Engineer: The target is a Cro/CI family transcriptional regulator from Pseudomonadota: MDALSRAVEIAKGQAALASAIGVKQQHVWNWLSRGRVPAEHCPAIERATAGAVRCEELRPDVAWGVLREQVEPTPEPAKAGA

The starting binder is a nanobody, numbered sequentially along its chain: EVQLVESGGGLVQPGGSLRLSCVGSGRISSIISTGWYRQAPGQEPEFLARILDTGKIYYADSVKGRFTISRDLAKSTVYLQMDYLKPEDTAVYYCNALLSEYLRQAWGQGTQVTVSS

Predicted starting complex, target first:
């Protein structure tokens, strides 16, 4: 809820965040309105904010620690091109 | 393209201060915010601070009151002033830019900060 609002501000808007994570702006608006981010979208939001907003802040009810040990990518320099 | 170069790292005693600089070049008009991160060996990178193009600033709780982010727009430079340094602040420090195109990221190559007696 507060974490999602911070992600939107860092991205400079709901549309910009939505575009970066591959959803419609309406989805981000709905998440803000309901105060809940779907867990499957938290990793993309974390990546889109360069880790300034973390999955643990977006969904503190999810056991991210287990997932981070197995599959969490380390933040890396942006790839050339694309 | 955007390139970022960090400088200002070095060896400092506990309680000391350092100022890091991150100089941007290339398509810097696409930068919407710039932030500082650090990574110690065997750990994931840690967010420290970010300044938005509006001037708004966010700090990680771990460094509030000790670290200050600032910028000089004329020099395309973002600074991290680090005060009251502790051995646990030892890490490679990176700057990161978020770009307007899909929040793509540019990273610098890092500058080593070592806090030791």
């Amino acid at each position: 809820m507060d974490a999602l609002s911070r992600a939107v501000e860092i991205a400079k808007g709901q549309a910009a965040l939505a575009s970066a994570i591959g959803v419609k702006q309406q989805h981000v608006w709905n998440w803000l309105s309901r105060g809940r981010v779907p867990a499957e979208h938290c990793p993309a939001i974390e990546r889109a904010t360069a880790g300034a907003v973390r999955c643990e802040e977006l969904r503190p009810d999810v056991a991210w620690g287990v997932l981070r040990e197995q599959v969490e990518p380390t933040p890396e320099p942006a790839k050339a091109g694309a | 393209e955007v390139q970022l170069v960090e400088s200002g790292g070095g060896l400092v005693q506990p309680g000391g201060s350092l100022r890091l600089s991150c100089v941007g070049s290339g398509r810097i008009s696409s930068i919407i915010s710039t932030g500082w991160y650090r990574q110690a060996p065997g750990q994931e990178p840690e967010f420290l601070a970010r300044i938005l193009d509006t001037g708004k600033i966010y700090y990680a709780d771990s460094v509030k009151g000790r670290f200050t982010i600032s910028r000089d727009l004329a020099k395309s430079t973002v600074y991290l002033q680090m005060d009251y340094l502790k051995p646990e602040d030892t890490a490679v420090y990176y700057c990161n830019a978020l770009l307007s195109e899909y929040l793509r990221q540019a990273w610098g190559q890092g500058t080593q900060v070592t806090v030791s007696s």

Where does it sit?

Analyst: It covers the target's helical residues R6, E9, I10, A11, S19, A20 and R47 to T49, along with loop residues including K12, A50, A52 and R54. All three CDRs and part of the framework take part. Structures and outcomes here come from a prediction model, with no lab measurement.

Engineer: If the binder carries L to I at position 103, in CDR3, does binding get stronger?

Analyst: No, it is predicted to weaken sharply. L103 rests against the target's A11, A20 and A48, while the mutant has no reliable docking position. Isoleucine is just as hydrophobic but branches nearer the backbone, so shape probably matters among these alanines.

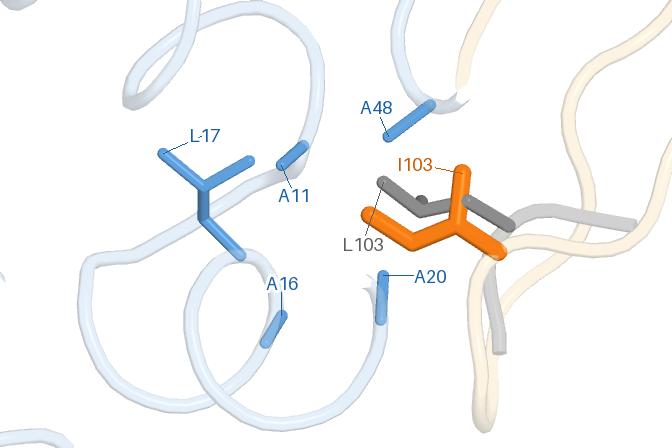
L to I at position 103 near target A11, A20 and A48, with the old side chain gray, the new one orange and target residues blue. Dashes in these pictures mark polar contacts in a single prediction; the discussion ignores those that don't recur across predictions.

Engineer: Rate Q to I at position 105, also in CDR3, as positive, negative or null for affinity.

Analyst: Most likely strongly negative. Q105 hydrogen-bonds to the backbone of target R47 and lies against target A50. Isoleucine's side chain cannot make that bond, which may be why no dependable complex emerges.

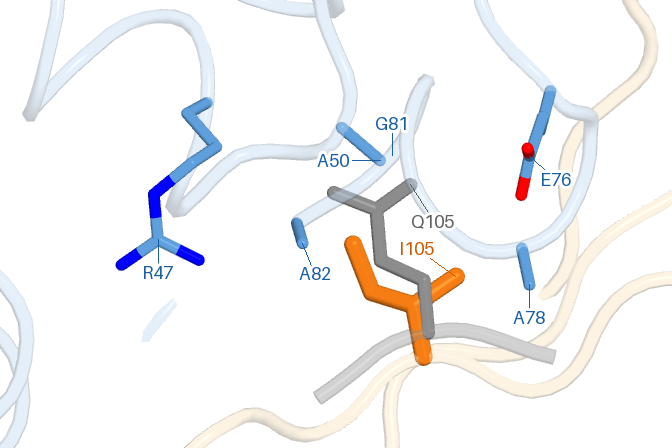
Q to I at position 105, near target R47 and A50.

Engineer: Would you expect D to Y at position 53, in CDR2, to destabilise the complex?

Analyst: Yes, it is likely to be badly destabilised. D53 touches target K12 and forms a salt bridge with it. Tyrosine removes the negative charge and adds bulk, and the mutant's placement becomes uncertain.

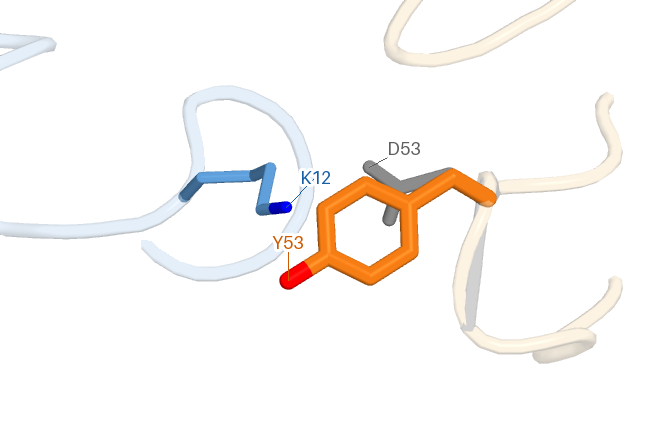
D to Y at position 53, overlaid on the template's pose beside target K12.

Engineer: Does Q to L at position 105 strengthen binding?

Analyst: No, predicted binding is far weaker, with no trustworthy pose. Two differently branched hydrophobic residues fare alike, which suggests that glutamine's hydrogen bond to the target's R47 backbone is what they lack.

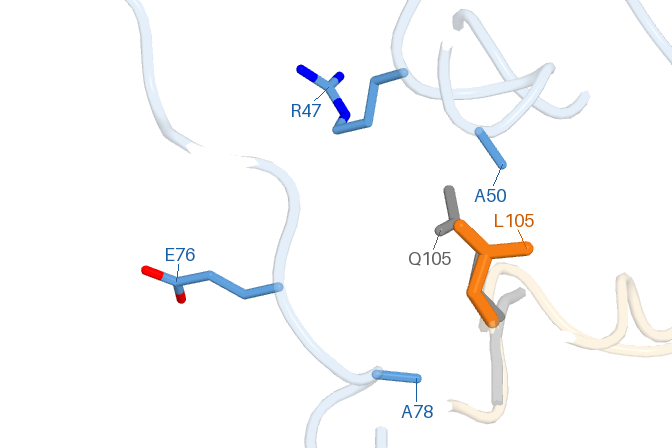
Q to L at position 105, overlaid on the template's pose near target R47 and A50.

Engineer: How do you rate R to Q at position 50, in CDR2?

Analyst: Strongly negative for predicted affinity. The binder's R50 only grazes target I10, T49 and A50. Glutamine settles against I10, and binder L98 gains contact with A50. However, binder E44 loses its salt bridge to target R54, while binder Y58 and Y102 slip off I10 and S19. Those scattered losses may outweigh the gains.

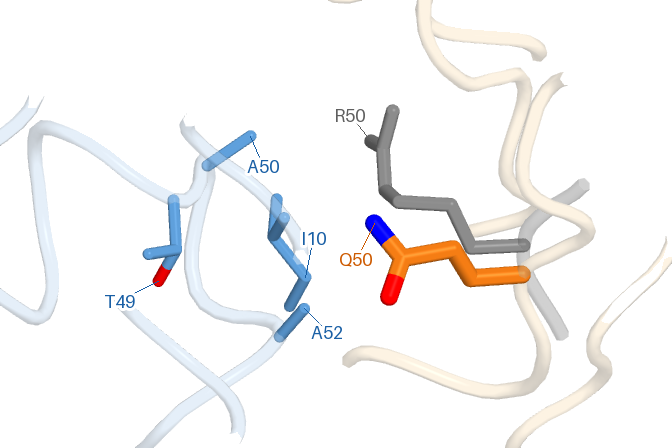
R to Q at position 50, near target I10, T49, A50 and A52.

Engineer: Would T to S at position 54, in CDR2, destabilise the complex?

Analyst: No, the complex is likely stabilised, and this mutant becomes the template. Neither side chain keeps a steady hold on the target, so contacts don't explain the gain. Dropping a methyl group might ease the loop next to binder D53, but that is conjecture.

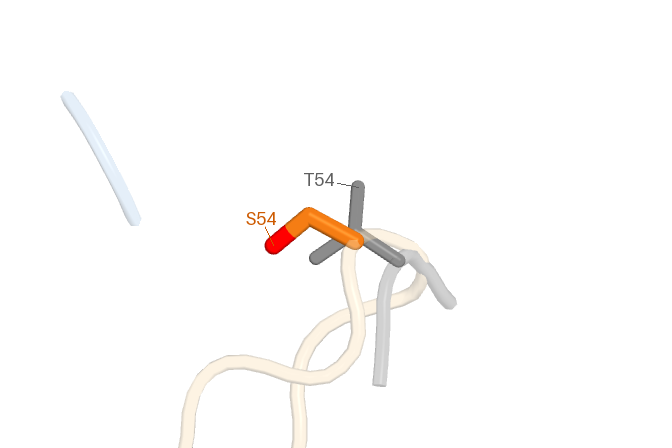
T to S at position 54, with no target residue close enough to show.

Engineer: With S54 in place, does S to F at position 33, in CDR1, tighten binding?

Analyst: No, binding is expected to drop steeply. S33 just brushes target I10, and with phenylalanine the binder finds no convincing pose. There may be no room for a ring here.

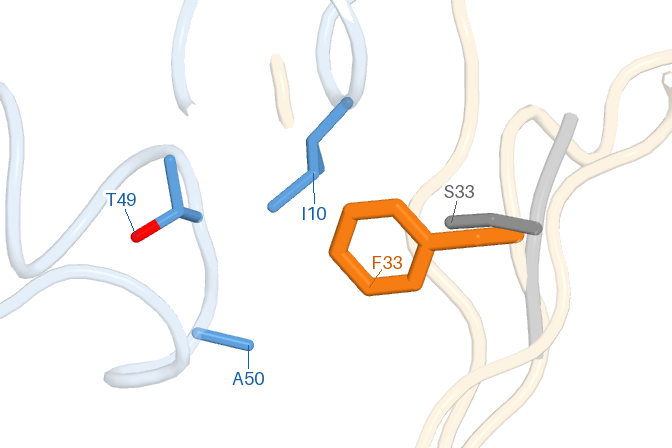
S to F at position 33, overlaid on the template's pose near target I10, T49 and A50.

Engineer: Is Y to Q at position 102, in CDR3, positive, negative or null?

Analyst: Null for affinity, most likely. Tyrosine leans on target S19, whereas glutamine hydrogen-bonds to it. A small polar target residue can suit either partner, and the exchange appears even. The template keeps Y102.

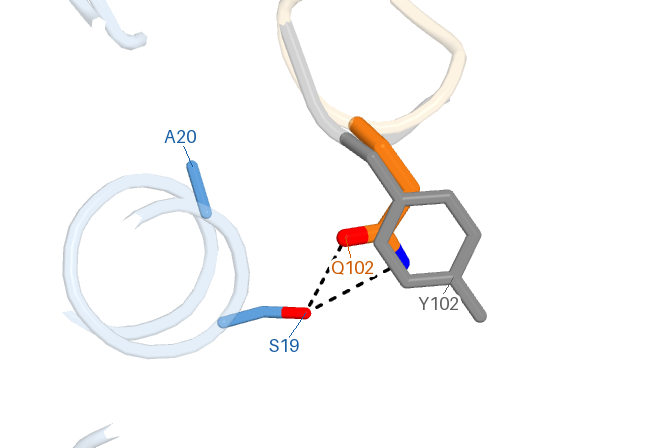
Y to Q at position 102, near target S19 and A20.

Engineer: Do you expect I to M at position 32, in CDR1, to destabilise the complex?

Analyst: Yes, it is predicted to be much less stable. Methionine touches target A11 and K12 as isoleucine does, and binder F47 even adds contact with target G51. The contacts leave this drop unexplained.

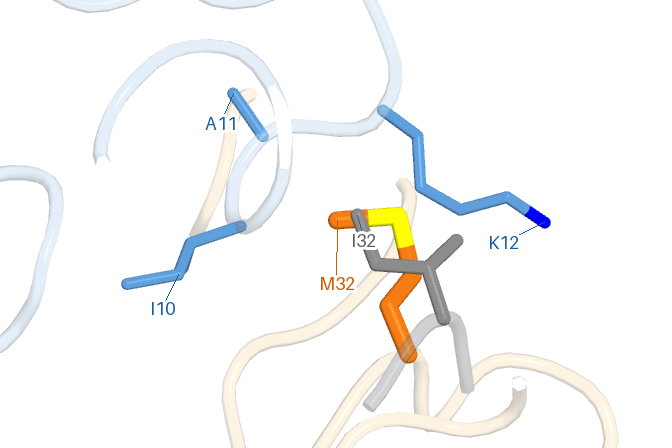
I to M at position 32, near target I10, A11 and K12.

Engineer: If the binder carries I to Y at position 32, is binding stronger?

Analyst: No, predicted binding weakens, though less than with methionine. Tyrosine also keeps the contacts with target A11 and K12, and binder L98 picks up target A50. Again no lost contact accounts for it, though both replacements reach farther than isoleucine and may fit less comfortably.

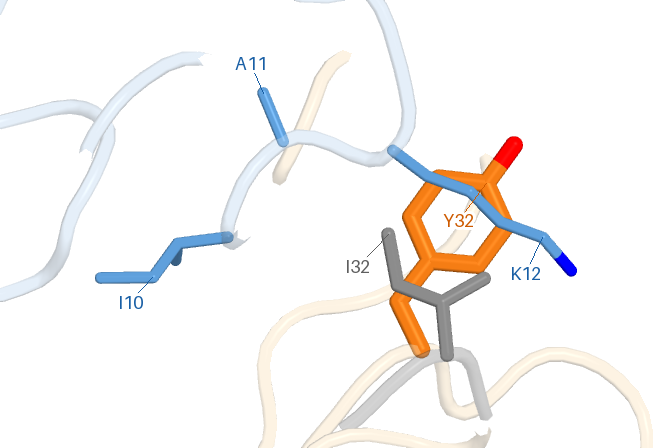
I to Y at position 32, near target I10, A11 and K12.

Engineer: Rate S to P at position 33 for affinity.

Analyst: Very negative, most likely. Serine's light touch on target I10 gives way to an unresolved binding position. Proline is small, but it restricts the backbone and removes its amide hydrogen, which could distort CDR1.

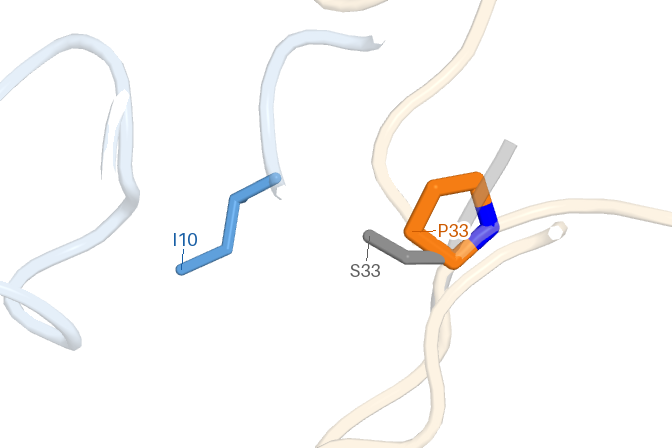
S to P at position 33, overlaid on the template's pose beside target I10.

Engineer: Would S to D at position 33 destabilise the complex?

Analyst: Yes, severely in the prediction, again without a reliable pose. Aspartate would put a charge beside the target's hydrophobic I10. With three dissimilar replacements faring so poorly, the position seems to need something small, neutral and unconstrained, despite serine's slight contact.

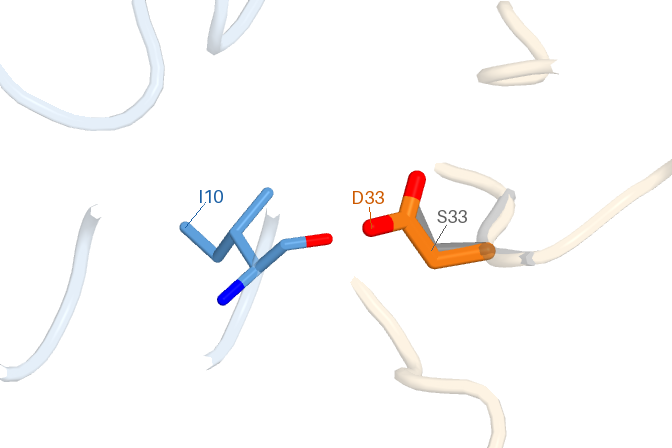
S to D at position 33, overlaid on the template's pose beside target I10.

Engineer: Does R to I at position 50 make binding stronger?

Analyst: Yes, it is predicted to, and this mutant is the new template. Arginine skims target I10, T49, A50 and A52, while isoleucine nestles against I10. Binder Y58 shifts its packing from I10 to target E9, and binder K56 stops packing against E9. Glutamine also reaches I10, so contact or charge removal alone seems insufficient. The likelier benefit is pairing two hydrophobic side chains while preserving the E44 salt bridge.

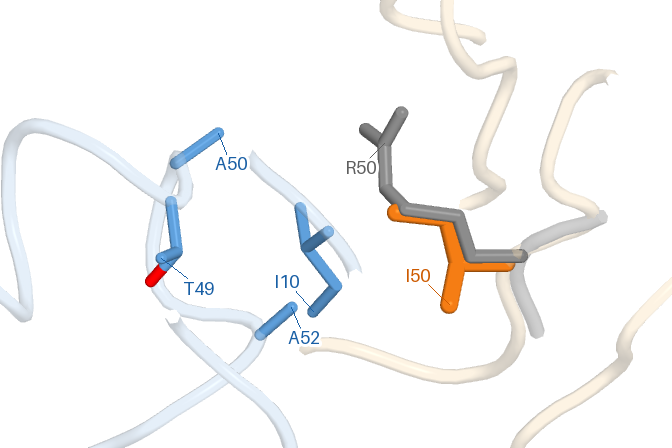
R to I at position 50, near target I10, T49, A50 and A52.

Engineer: On the template with I50 and S54, how do you rate Y to N at position 58, in CDR2?

Analyst: Strongly negative for expected affinity. Y58 lies against target R6 and E9 and hydrogen-bonds to E9. Asparagine is polar too, but probably too short to do both jobs, and the mutant cannot be placed with confidence.

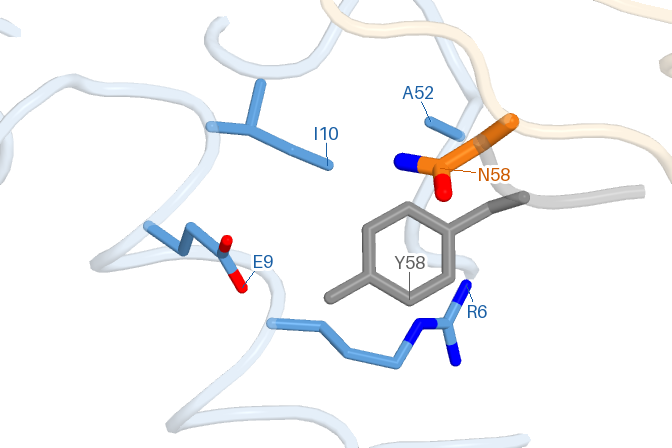
Y to N at position 58, near target R6, E9, I10 and A52.

Engineer: Would L to N at position 98, in CDR3, destabilise the complex?

Analyst: Yes, it is likely far less stable. Leucine presses against target T49, whereas asparagine makes only glancing contact with target I10, A48 and A50. Binder Y37 gains a hydrogen bond to the T49 backbone, but binder Y58 loses its packing against E9. A polar amide seems a poor substitute in this largely nonpolar patch.

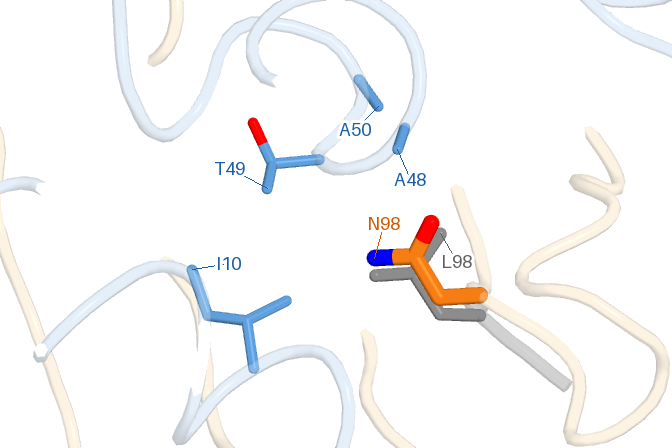
L to N at position 98, near target I10, A48, T49 and A50.

Engineer: Does I to N at position 32 strengthen binding?

Analyst: No, predicted binding stays about the same, so the template keeps I32. Asparagine retains contact with target K12 and trades packing against A11 for hydrogen bonds to the I10 and A11 backbone. Those may offset the loss of binder E44's salt bridge and of binder Y58's packing against E9. Compactness seems to count for more here than hydrophobicity.

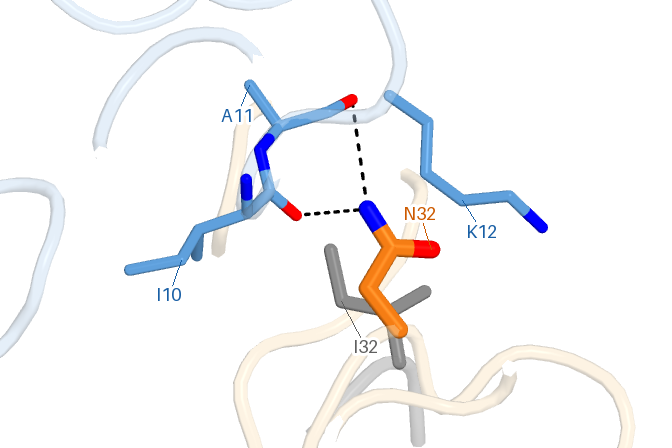
I to N at position 32, near target I10, A11 and K12.

Engineer: Which design comes out best overall?

Analyst: The one combining T to S at position 54 with R to I at position 50. It is predicted to bind far better than the start, with a confidently modelled interface: EVQLVESGGGLVQPGGSLRLSCVGSGRISSIISTGWYRQAPGQEPEFLAIILDSGKIYYADSVKGRFTISRDLAKSTVYLQMDYLKPEDTAVYYCNALLSEYLRQAWGQGTQVTVSS

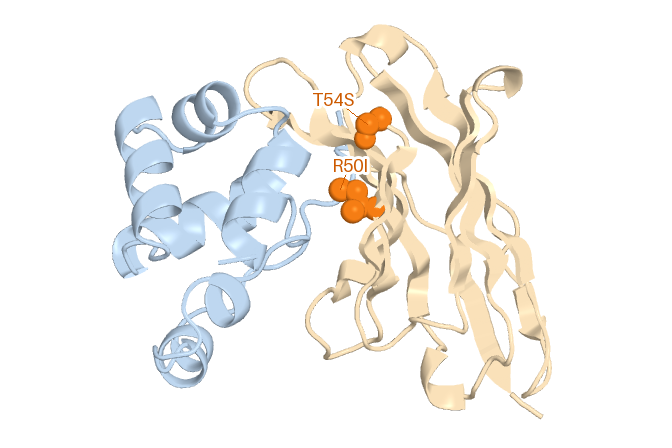
The whole final complex, with the target pale blue, the binder pale orange and the side chains that differ from the start as orange spheres.

Engineer: So what does this target want from a binder?

Analyst: The predictions favor well-fitted hydrophobic side chains: binder I50 against target I10, L98 against T49, and L103 among A11, A20 and A48. They also favor specific polar partners: binder D53 for target K12, Y58 for R6 and E9, and Q105 for the R47 backbone. Binder Y37, E44, P45, F47 and L52 make further contacts, but their importance is untested.

Serine is preferred at binder positions 33 and 54. Position 32 accepts compact isoleucine or asparagine, and 102 accepts tyrosine or glutamine. The predictions argue against longer side chains at 32, bulk, charge or proline at 33, polar amides at 50, 58 or 98, tyrosine at 53, isoleucine at 103, and hydrophobic replacements at 105.